The target is ADP-ribose pyrophosphatase YjhB (NUDIX family) from Bacillota.

Target sequence: MDYIKVMRELIGDRPLLLVGTIVIAFKDDMILLQKRADIGVWGYPGGYMEIGETTEESAKREFKEETGLIANDIKLYGAFAGENRHYTYPNGHEVYCTDIVYTCFDFSQSDNAHDDEVTEVKWFPLNNLPKNIASSQKDIIEKFILEYRK

Starting minibinder sequence: GLTPELQAAVEARLAELLEERGIEDPAEILANDDEDGVEAIASVIRSVVDEFVPEDEEENVELREQVAASLYDSFGDLLRPYSAIFGFPPLN

Every structure and binding outcome here comes from computation, not from experiment.

The first candidate, Ala42→Leu in helix 3 of the binder, leaves predicted affinity about the same. Alanine grazes target Ala37 and Asp38, whereas leucine just reaches target Val118. Binder Ile45 stops packing against target Asp38, and binder Tyr72 loses its hydrogen bond to target Arg36. The larger side chain seems to find little to bury itself against, and the starting sequence remains the working design.

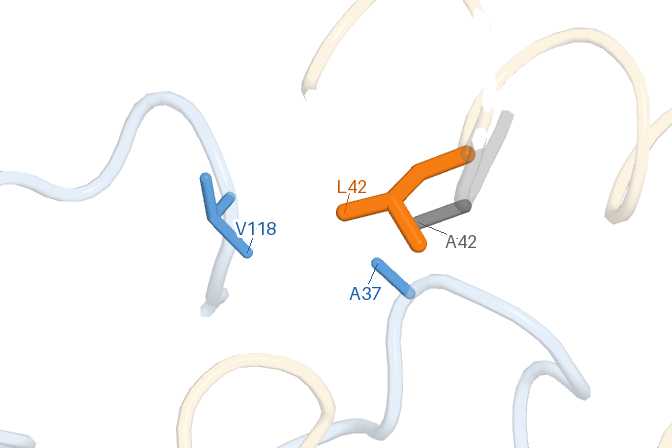
Ala42→Leu beside target Ala37 and Val118, with the old side chain in gray, the new one in orange and target residues in blue. In every panel, a dashed line is a polar contact in that particular model; the text follows the consensus of the predictions, so the two can differ.

Val49→Arg/Asp73→Ser gives a poorer predicted binder. In the working design, Val49 of helix 3 lightly touches target Asp38, and Asp73 of helix 4 rests against target Asn91. An arginine near an aspartate could in principle form a salt bridge, but this candidate cannot be placed reliably on the target, so neither mutation can be singled out. Both are dropped.

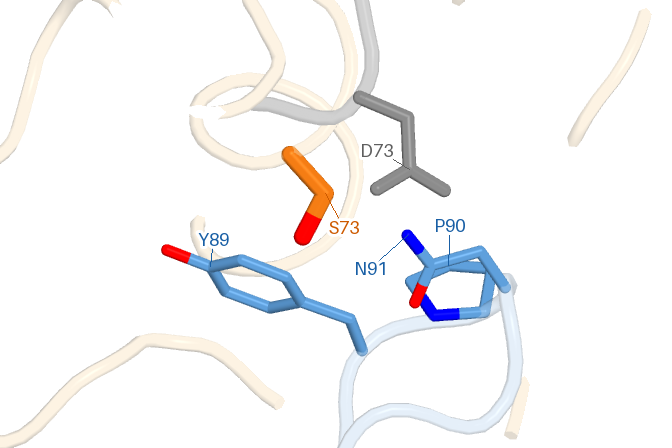
Asp73→Ser, laid onto the earlier pose, with target Tyr89, Pro90 and Asn91.

With Val61→Arg/Phe86→Leu, predicted affinity is far lower. Val61 in helix 4 normally nestles among target Val41, Asn132 and Ala134. Phe86 in helix 5 lies against target Asp38 and shares a backbone hydrogen bond with target Ala37. No dependable binding geometry emerges for the candidate. A long, charged arginine plausibly fits badly where a compact valine sat, although the leucine may also contribute.

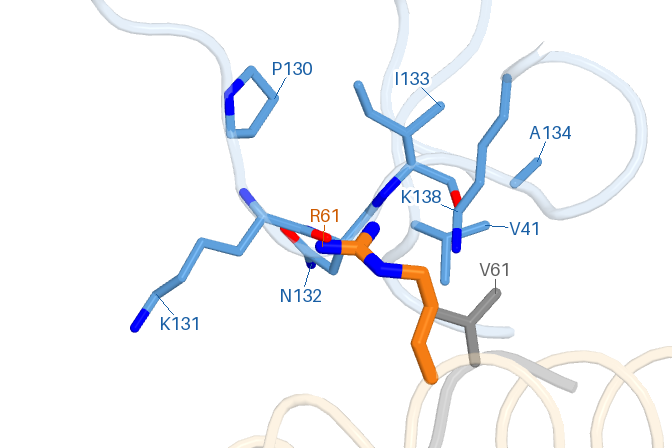
Val61→Arg, laid onto the earlier pose, amid target residues including Val41, Asn132 and Ala134.

For Asn60→Thr in helix 4, the predicted effect is positive. Neither side chain makes a lasting contact with the target. Elsewhere, binder Asp56 comes to rest on target Asn132, while the salt bridge from binder Glu55 to target Lys35 disappears. These contacts do not clearly explain the gain, which may be indirect. The candidate becomes the working design.

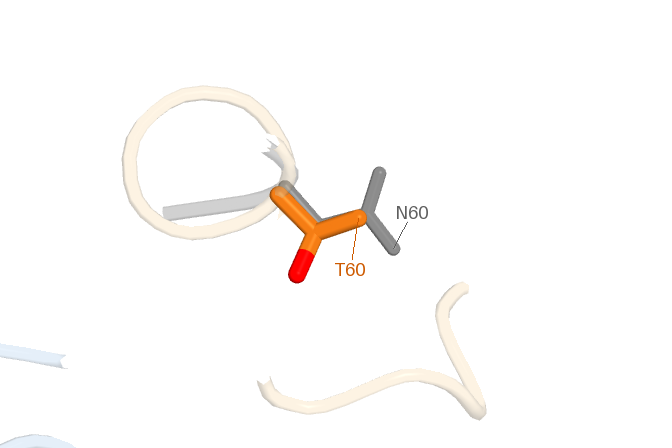
Asn60→Thr, with no target residue near enough to be drawn.

Glu39→Ala/Val49→Ile, both in helix 3, makes a better predicted binder. Glu39 has no steady partner in the working design, and its replacement brushes target Val118. Val49 only skims target Asp38 and Ile39, whereas isoleucine packs against Ile39. Binder Ala69 also meets target Tyr89, and the backbone of binder Ala84 hydrogen-bonds to target Arg36. Added hydrophobic contact could help, as could removing an acid that began near target Glu117, but the two effects are not separated. Both mutations are carried forward.

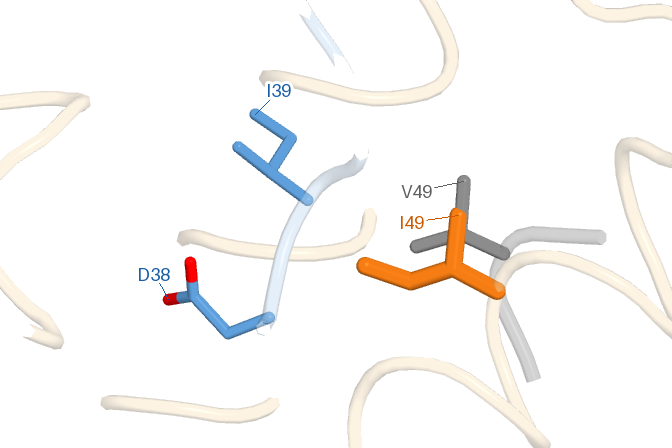
Val49→Ile beside target Asp38 and Ile39.

Predicted affinity is essentially unchanged by Asp36→Glu/Phe88→Lys. Position 36 in helix 3 holds no steady contact with either acid. In the binder's C-terminal loop, Phe88 lies against target Val41 and Ala134, while the lysine sits at the fringe of target Glu62 and Glu66. The pose shifts, bringing binder Ala42 onto target Asp38 and taking binder Ile49 off target Ile39. Gains and losses appear to cancel, and the working design stays as it is.

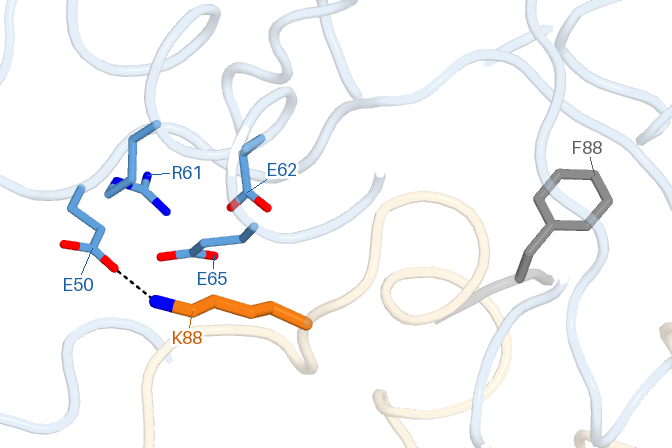
Phe88→Lys, with the old binder laid onto the new pose, near target Glu50, Arg61, Glu62 and Glu65.

Phe88→Lys on its own has a neutral predicted effect. The ring's hydrophobic contacts give way to lysine packing against target Glu66. As the binder shifts, its Leu79 and Tyr82 meet target Ile4 and Tyr89 respectively, but its Asp77 loses a salt bridge to target Lys5. Position 88 apparently does not require an aromatic ring, yet lysine offers no advantage in this setting and is not adopted here.

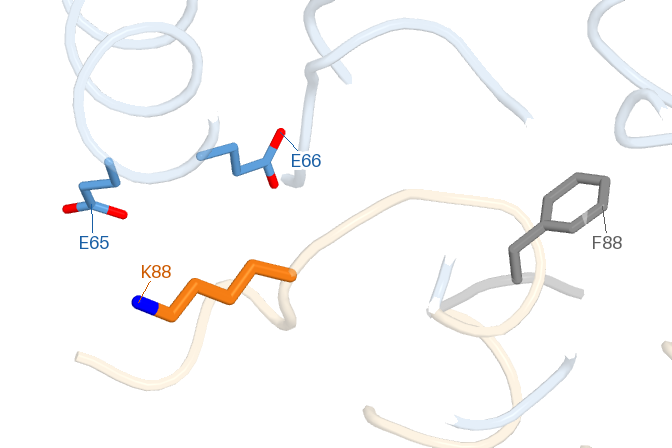
Phe88→Lys, with the old binder laid onto the new pose, beside target Glu65 and Glu66.

Arg64→Met/Glu65→Asp in helix 4 has a strongly negative predicted effect. Binder Arg64 normally hydrogen-bonds to the backbone of target Ile39. Binder Glu65 packs against that isoleucine and bonds to both the backbone and side chain of target Ser135. The candidate has no trustworthy pose, so the explanation is an inference: methionine lacks arginine's hydrogen-bond donors, and aspartate keeps the charge but may be too short to reach the serine.

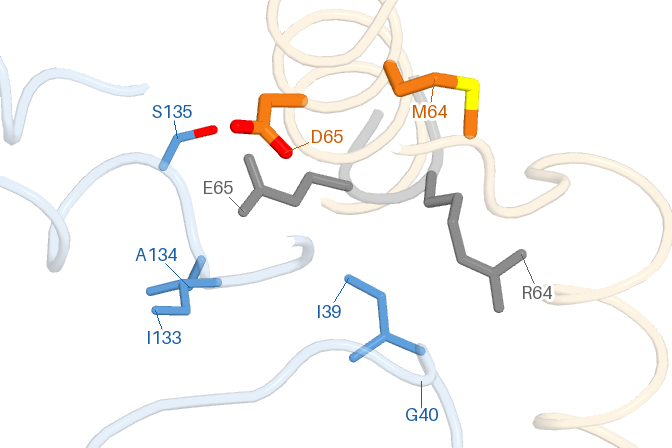
Arg64→Met/Glu65→Asp, laid onto the earlier pose, near target Ile39, Gly40, Ala134 and Ser135.

Predicted affinity is lower with Glu62→Ser/Pro89→Phe. Position 62 in helix 4 only grazes target Ser135, before and after. In the C-terminal loop, Pro89 rests on target Tyr87, whereas phenylalanine reaches target Ile22, Gly46, Gly47, Tyr48 and Cys97. Meanwhile binder Phe88 leaves target Val41 and Ala134, and binder Ile49 leaves target Ile39. Housing the new ring may cost more in displaced packing and lost proline rigidity than it returns, though the serine's share is unknown.

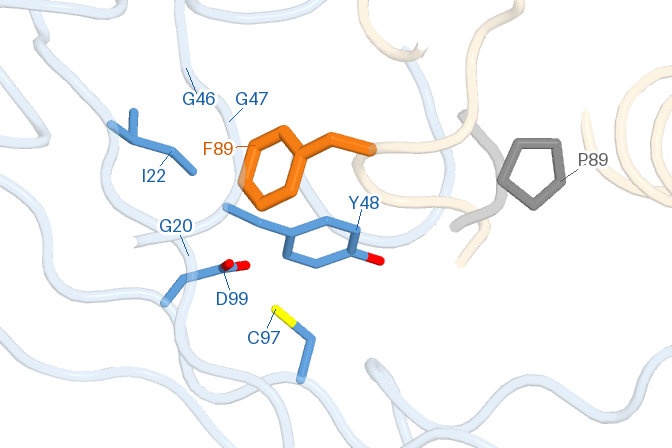
Pro89→Phe, with the old binder laid onto the new pose, among target Ile22, Gly46, Gly47, Tyr48 and Cys97.

The Arg64→Tyr/Pro90→Tyr candidate is a far poorer predicted binder. It removes the arginine that bonds to the backbone of target Ile39. It also removes a loop proline that lies against target Tyr48, Tyr87 and Val95 and makes a backbone hydrogen bond to target Tyr89. Where the tyrosines would sit is uncertain, because no convincing complex is predicted. Both replacements of Arg64 accompany large losses, which suggests that it matters, although neither is tested alone.

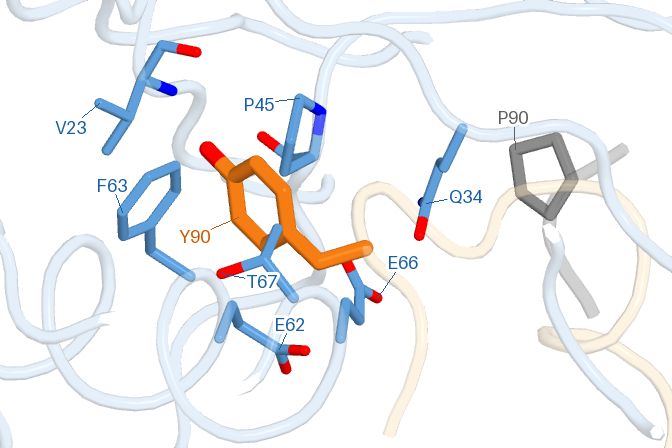
Pro90→Tyr, laid onto the earlier pose, near target Val23, Gln34, Pro45, Phe63 and Glu66.

For Arg46→Tyr/Glu65→Ser, predicted affinity is much lower. Arg46 in helix 3 lies along target Ala37, Asp38 and Gly40 and hydrogen-bonds to the Ala37 backbone, despite the nearby positive charge of target Lys35. The candidate cannot be positioned with confidence. Serine at binder position 65, like aspartate earlier, may fall short of target Ser135, but this pair alone cannot distinguish that from the loss of arginine.

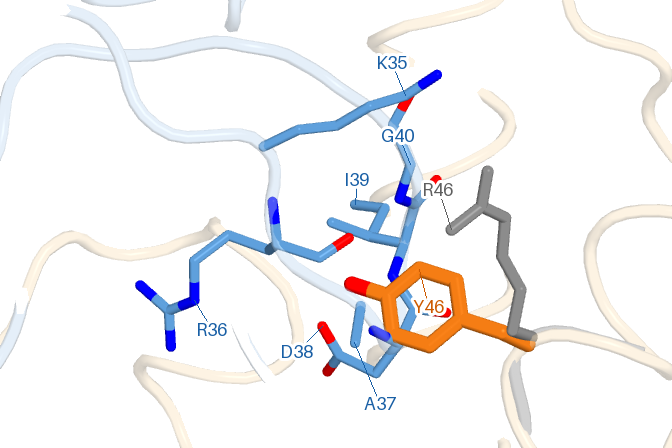
Arg46→Tyr, laid onto the earlier pose, along the target stretch from Lys35 to Gly40.

The predicted effect of Ile49→His/Ala68→Leu is sharply negative. Ile49 in helix 3 and Ala68 in helix 4 both press against target Ile39 in the working design, and the candidate yields no reliable pose. Histidine is more polar than isoleucine, and leucine needs much more room than alanine. Either could spoil a close hydrophobic fit around this target side chain.

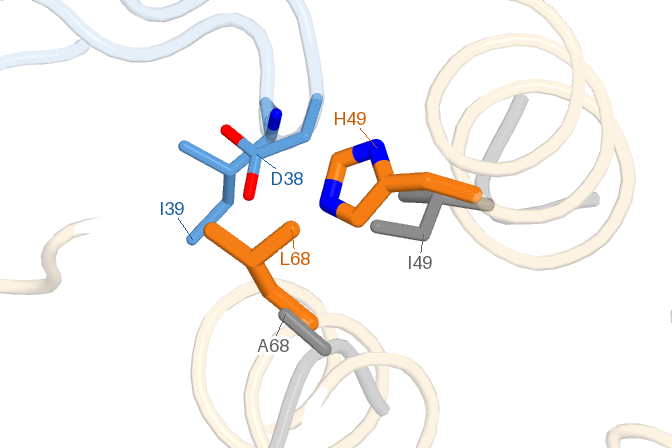
Ile49→His/Ala68→Leu, laid onto the earlier pose, beside target Asp38 and Ile39.

Arg46→Tyr/Phe86→Arg is about level with the working design as a predicted binder. Tyrosine preserves the packing against target Ala37, Asp38 and Gly40, giving up the backbone hydrogen bond but also removing a like charge near target Lys35. Binder position 86 trades contact with target Asp38 for a slight touch on Tyr48. The pose shifts, and binder Glu55 regains its salt bridge to target Lys35. Neither mutation is kept, but tolerance of tyrosine here points to Glu65→Ser as the likelier cause of the loss with Arg46→Tyr/Glu65→Ser.

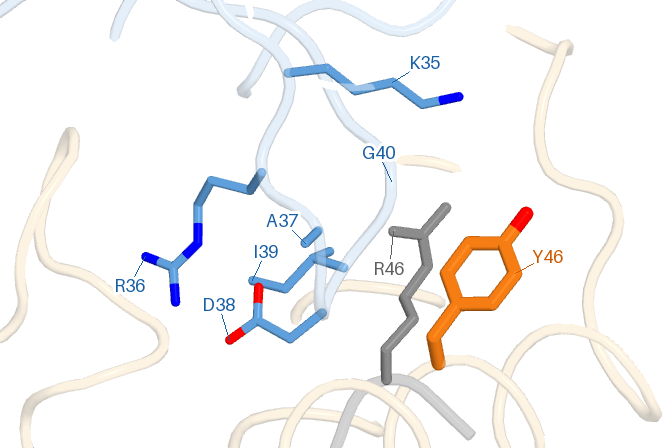
Arg46→Tyr with target Lys35, Arg36, Ala37, Asp38, Ile39 and Gly40.

Val61→Ile/Pro89→Asn/Asn92→Tyr produces a much poorer predicted binder. Isoleucine keeps valine's contact with target Asn132 but loses Val41 and Ala134. Binder position 89 moves from target Tyr87 to a hydrogen bond with Tyr48. The binder's terminal residue leaves target Arg8, Tyr89, Asn91 and His93 for the pocket around Gly20, Ile22 and Cys97, bonding to target Gly20, Arg36 and Asp99. The pose shifts, and binder Ile45, Ala69 and Ala84 lose contacts. As with Pro89→Phe, an aromatic ring in this pocket accompanies losses elsewhere, though the poorer fit at position 61 could also be responsible.

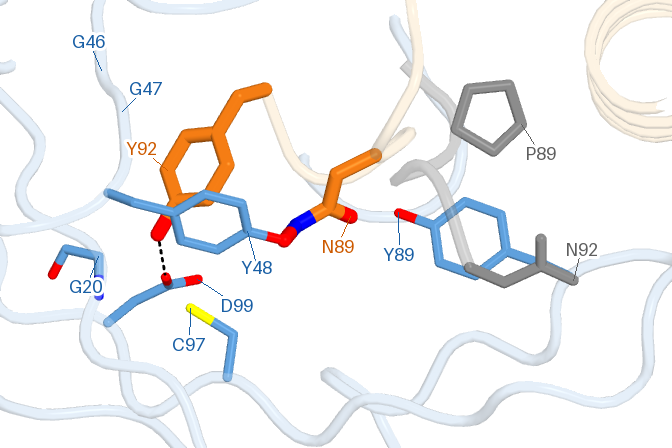
Pro89→Asn/Asn92→Tyr, with the old binder laid onto the new pose, near target Gly20, Tyr48, Tyr89, Cys97 and Asp99.

With Ala39→Lys/Phe86→Ser/Pro90→Lys, predicted affinity is higher. Where alanine merely brushed target Val118, Lys39 packs against it and forms a salt bridge with target Asp115. Ser86 gives up the ring's contact with target Asp38 and hydrogen-bonds to target Glu66, the Gly46 backbone and, through its own backbone, Arg36. Lys90 loses proline's packing and only grazes target Glu65. In the shifted pose, binder Leu78 engages target Tyr89, while binder Ile49 comes off target Ile39. The new polar contacts plausibly outweigh the lost packing, but no single mutation can be credited. All three enter the working design.

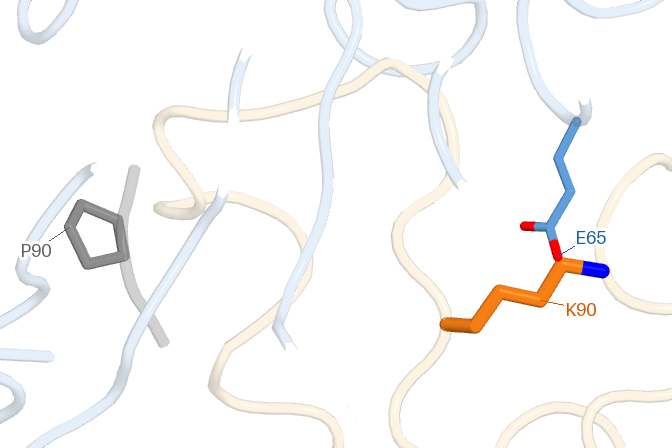
Pro90→Lys, with the old binder laid onto the new pose, beside target Glu65.

Ala42→Tyr/Glu62→Arg has a large negative predicted effect. Local contacts hardly change: binder position 42 still lies against target Asp38, and position 62 still skims target Ser135. The pose moves, however, and binder Asp56 and Leu78 lose hydrogen bonds to target Asn132 and Tyr89 respectively. A bulky tyrosine might push the binder out of place, or the charge reversal might disturb it, but the contacts do not settle the cause.

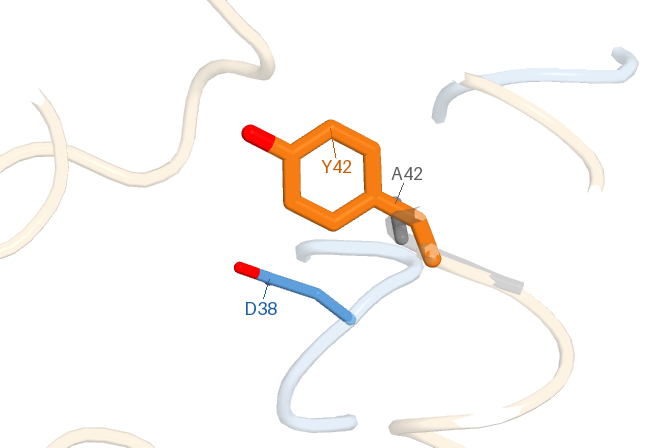
Ala42→Tyr beside target Asp38.

Phe88→Lys/Lys90→Pro yields a better predicted binder. Phe88, now resting on target Ala37 and Val118, is replaced by a lysine that runs along target Gly20, Gly47 and Tyr48 to a salt bridge with Asp99. Its backbone also bonds to target Arg36. The restored proline loses lysine's slight touch on target Glu65 and has no steady partner, so any benefit may come from shaping the loop. The pose shifts, bringing binder Tyr82 against target Ile4 and Arg8. Phe88→Lys was neutral earlier, when it did not reach Asp99, so its value probably depends on the surrounding sequence. Both mutations are kept.

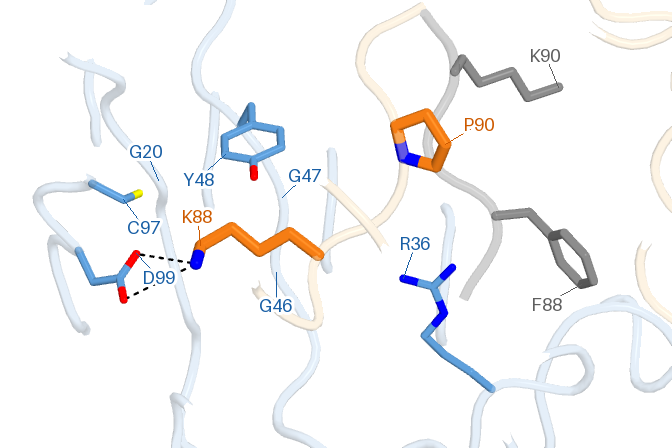
Phe88→Lys/Lys90→Pro, with the old binder laid onto the new pose, near target Gly20, Arg36, Gly47, Tyr48 and Asp99.

This working design is the best overall and a far better predicted binder than the start, with a confidently modelled interface. Its net mutations are Glu39→Lys/Val49→Ile/Asn60→Thr/Phe86→Ser/Phe88→Lys.

Final sequence: GLTPELQAAVEARLAELLEERGIEDPAEILANDDEDGVKAIASVIRSVIDEFVPEDEEETVELREQVAASLYDSFGDLLRPYSAISGKPPLN

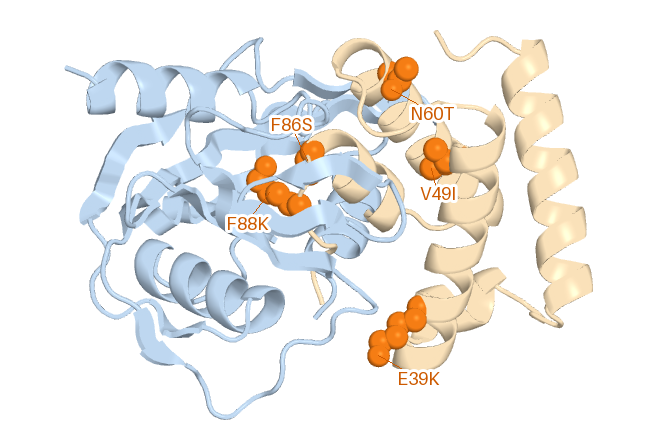
The whole final complex, with the target in pale blue, the binder in pale orange and side chains that differ from the start as orange spheres.

The predictions favor a binder whose helices 3 and 4 fit closely around target Ala37 to Val41 and Asn132 to Ser135. On the binder, that means a compact valine at 61, arginine at 64 to bond to the backbone of target Ile39, and glutamate at 65 to reach target Ser135. Small side chains at binder positions 42 and 68 and an aliphatic one at 49 are also favored, as is threonine at 60, for reasons the contacts leave open. Position 46 appears to accept arginine or tyrosine, both of which cover the same target loop.

Around this core, the predictions favor complementary charges: binder Lys39 with target Asp115, Lys88 with target Asp99, and Glu55 and Glu58 with target Lys35 and Lys138. In helix 5, binder Tyr82 packs among target Ile4, Tyr89, His93 and Val95, while the small, polar Ser83 and Ser86 end up hydrogen-bonded to target Arg36 and Tyr48. The binder's C-terminal loop changes partners readily, so its mutations are best judged in combination.

The predictions argue against shortening binder Glu65, replacing Arg64, enlarging Val61 or Ala68, putting a polar residue at 49, or combining Tyr42 with Arg62. They also disfavor filling the pocket near target Ile22 with an aromatic ring at the expense of existing contacts. These cautions all come from candidates with several mutations, so the part played by each position remains an inference.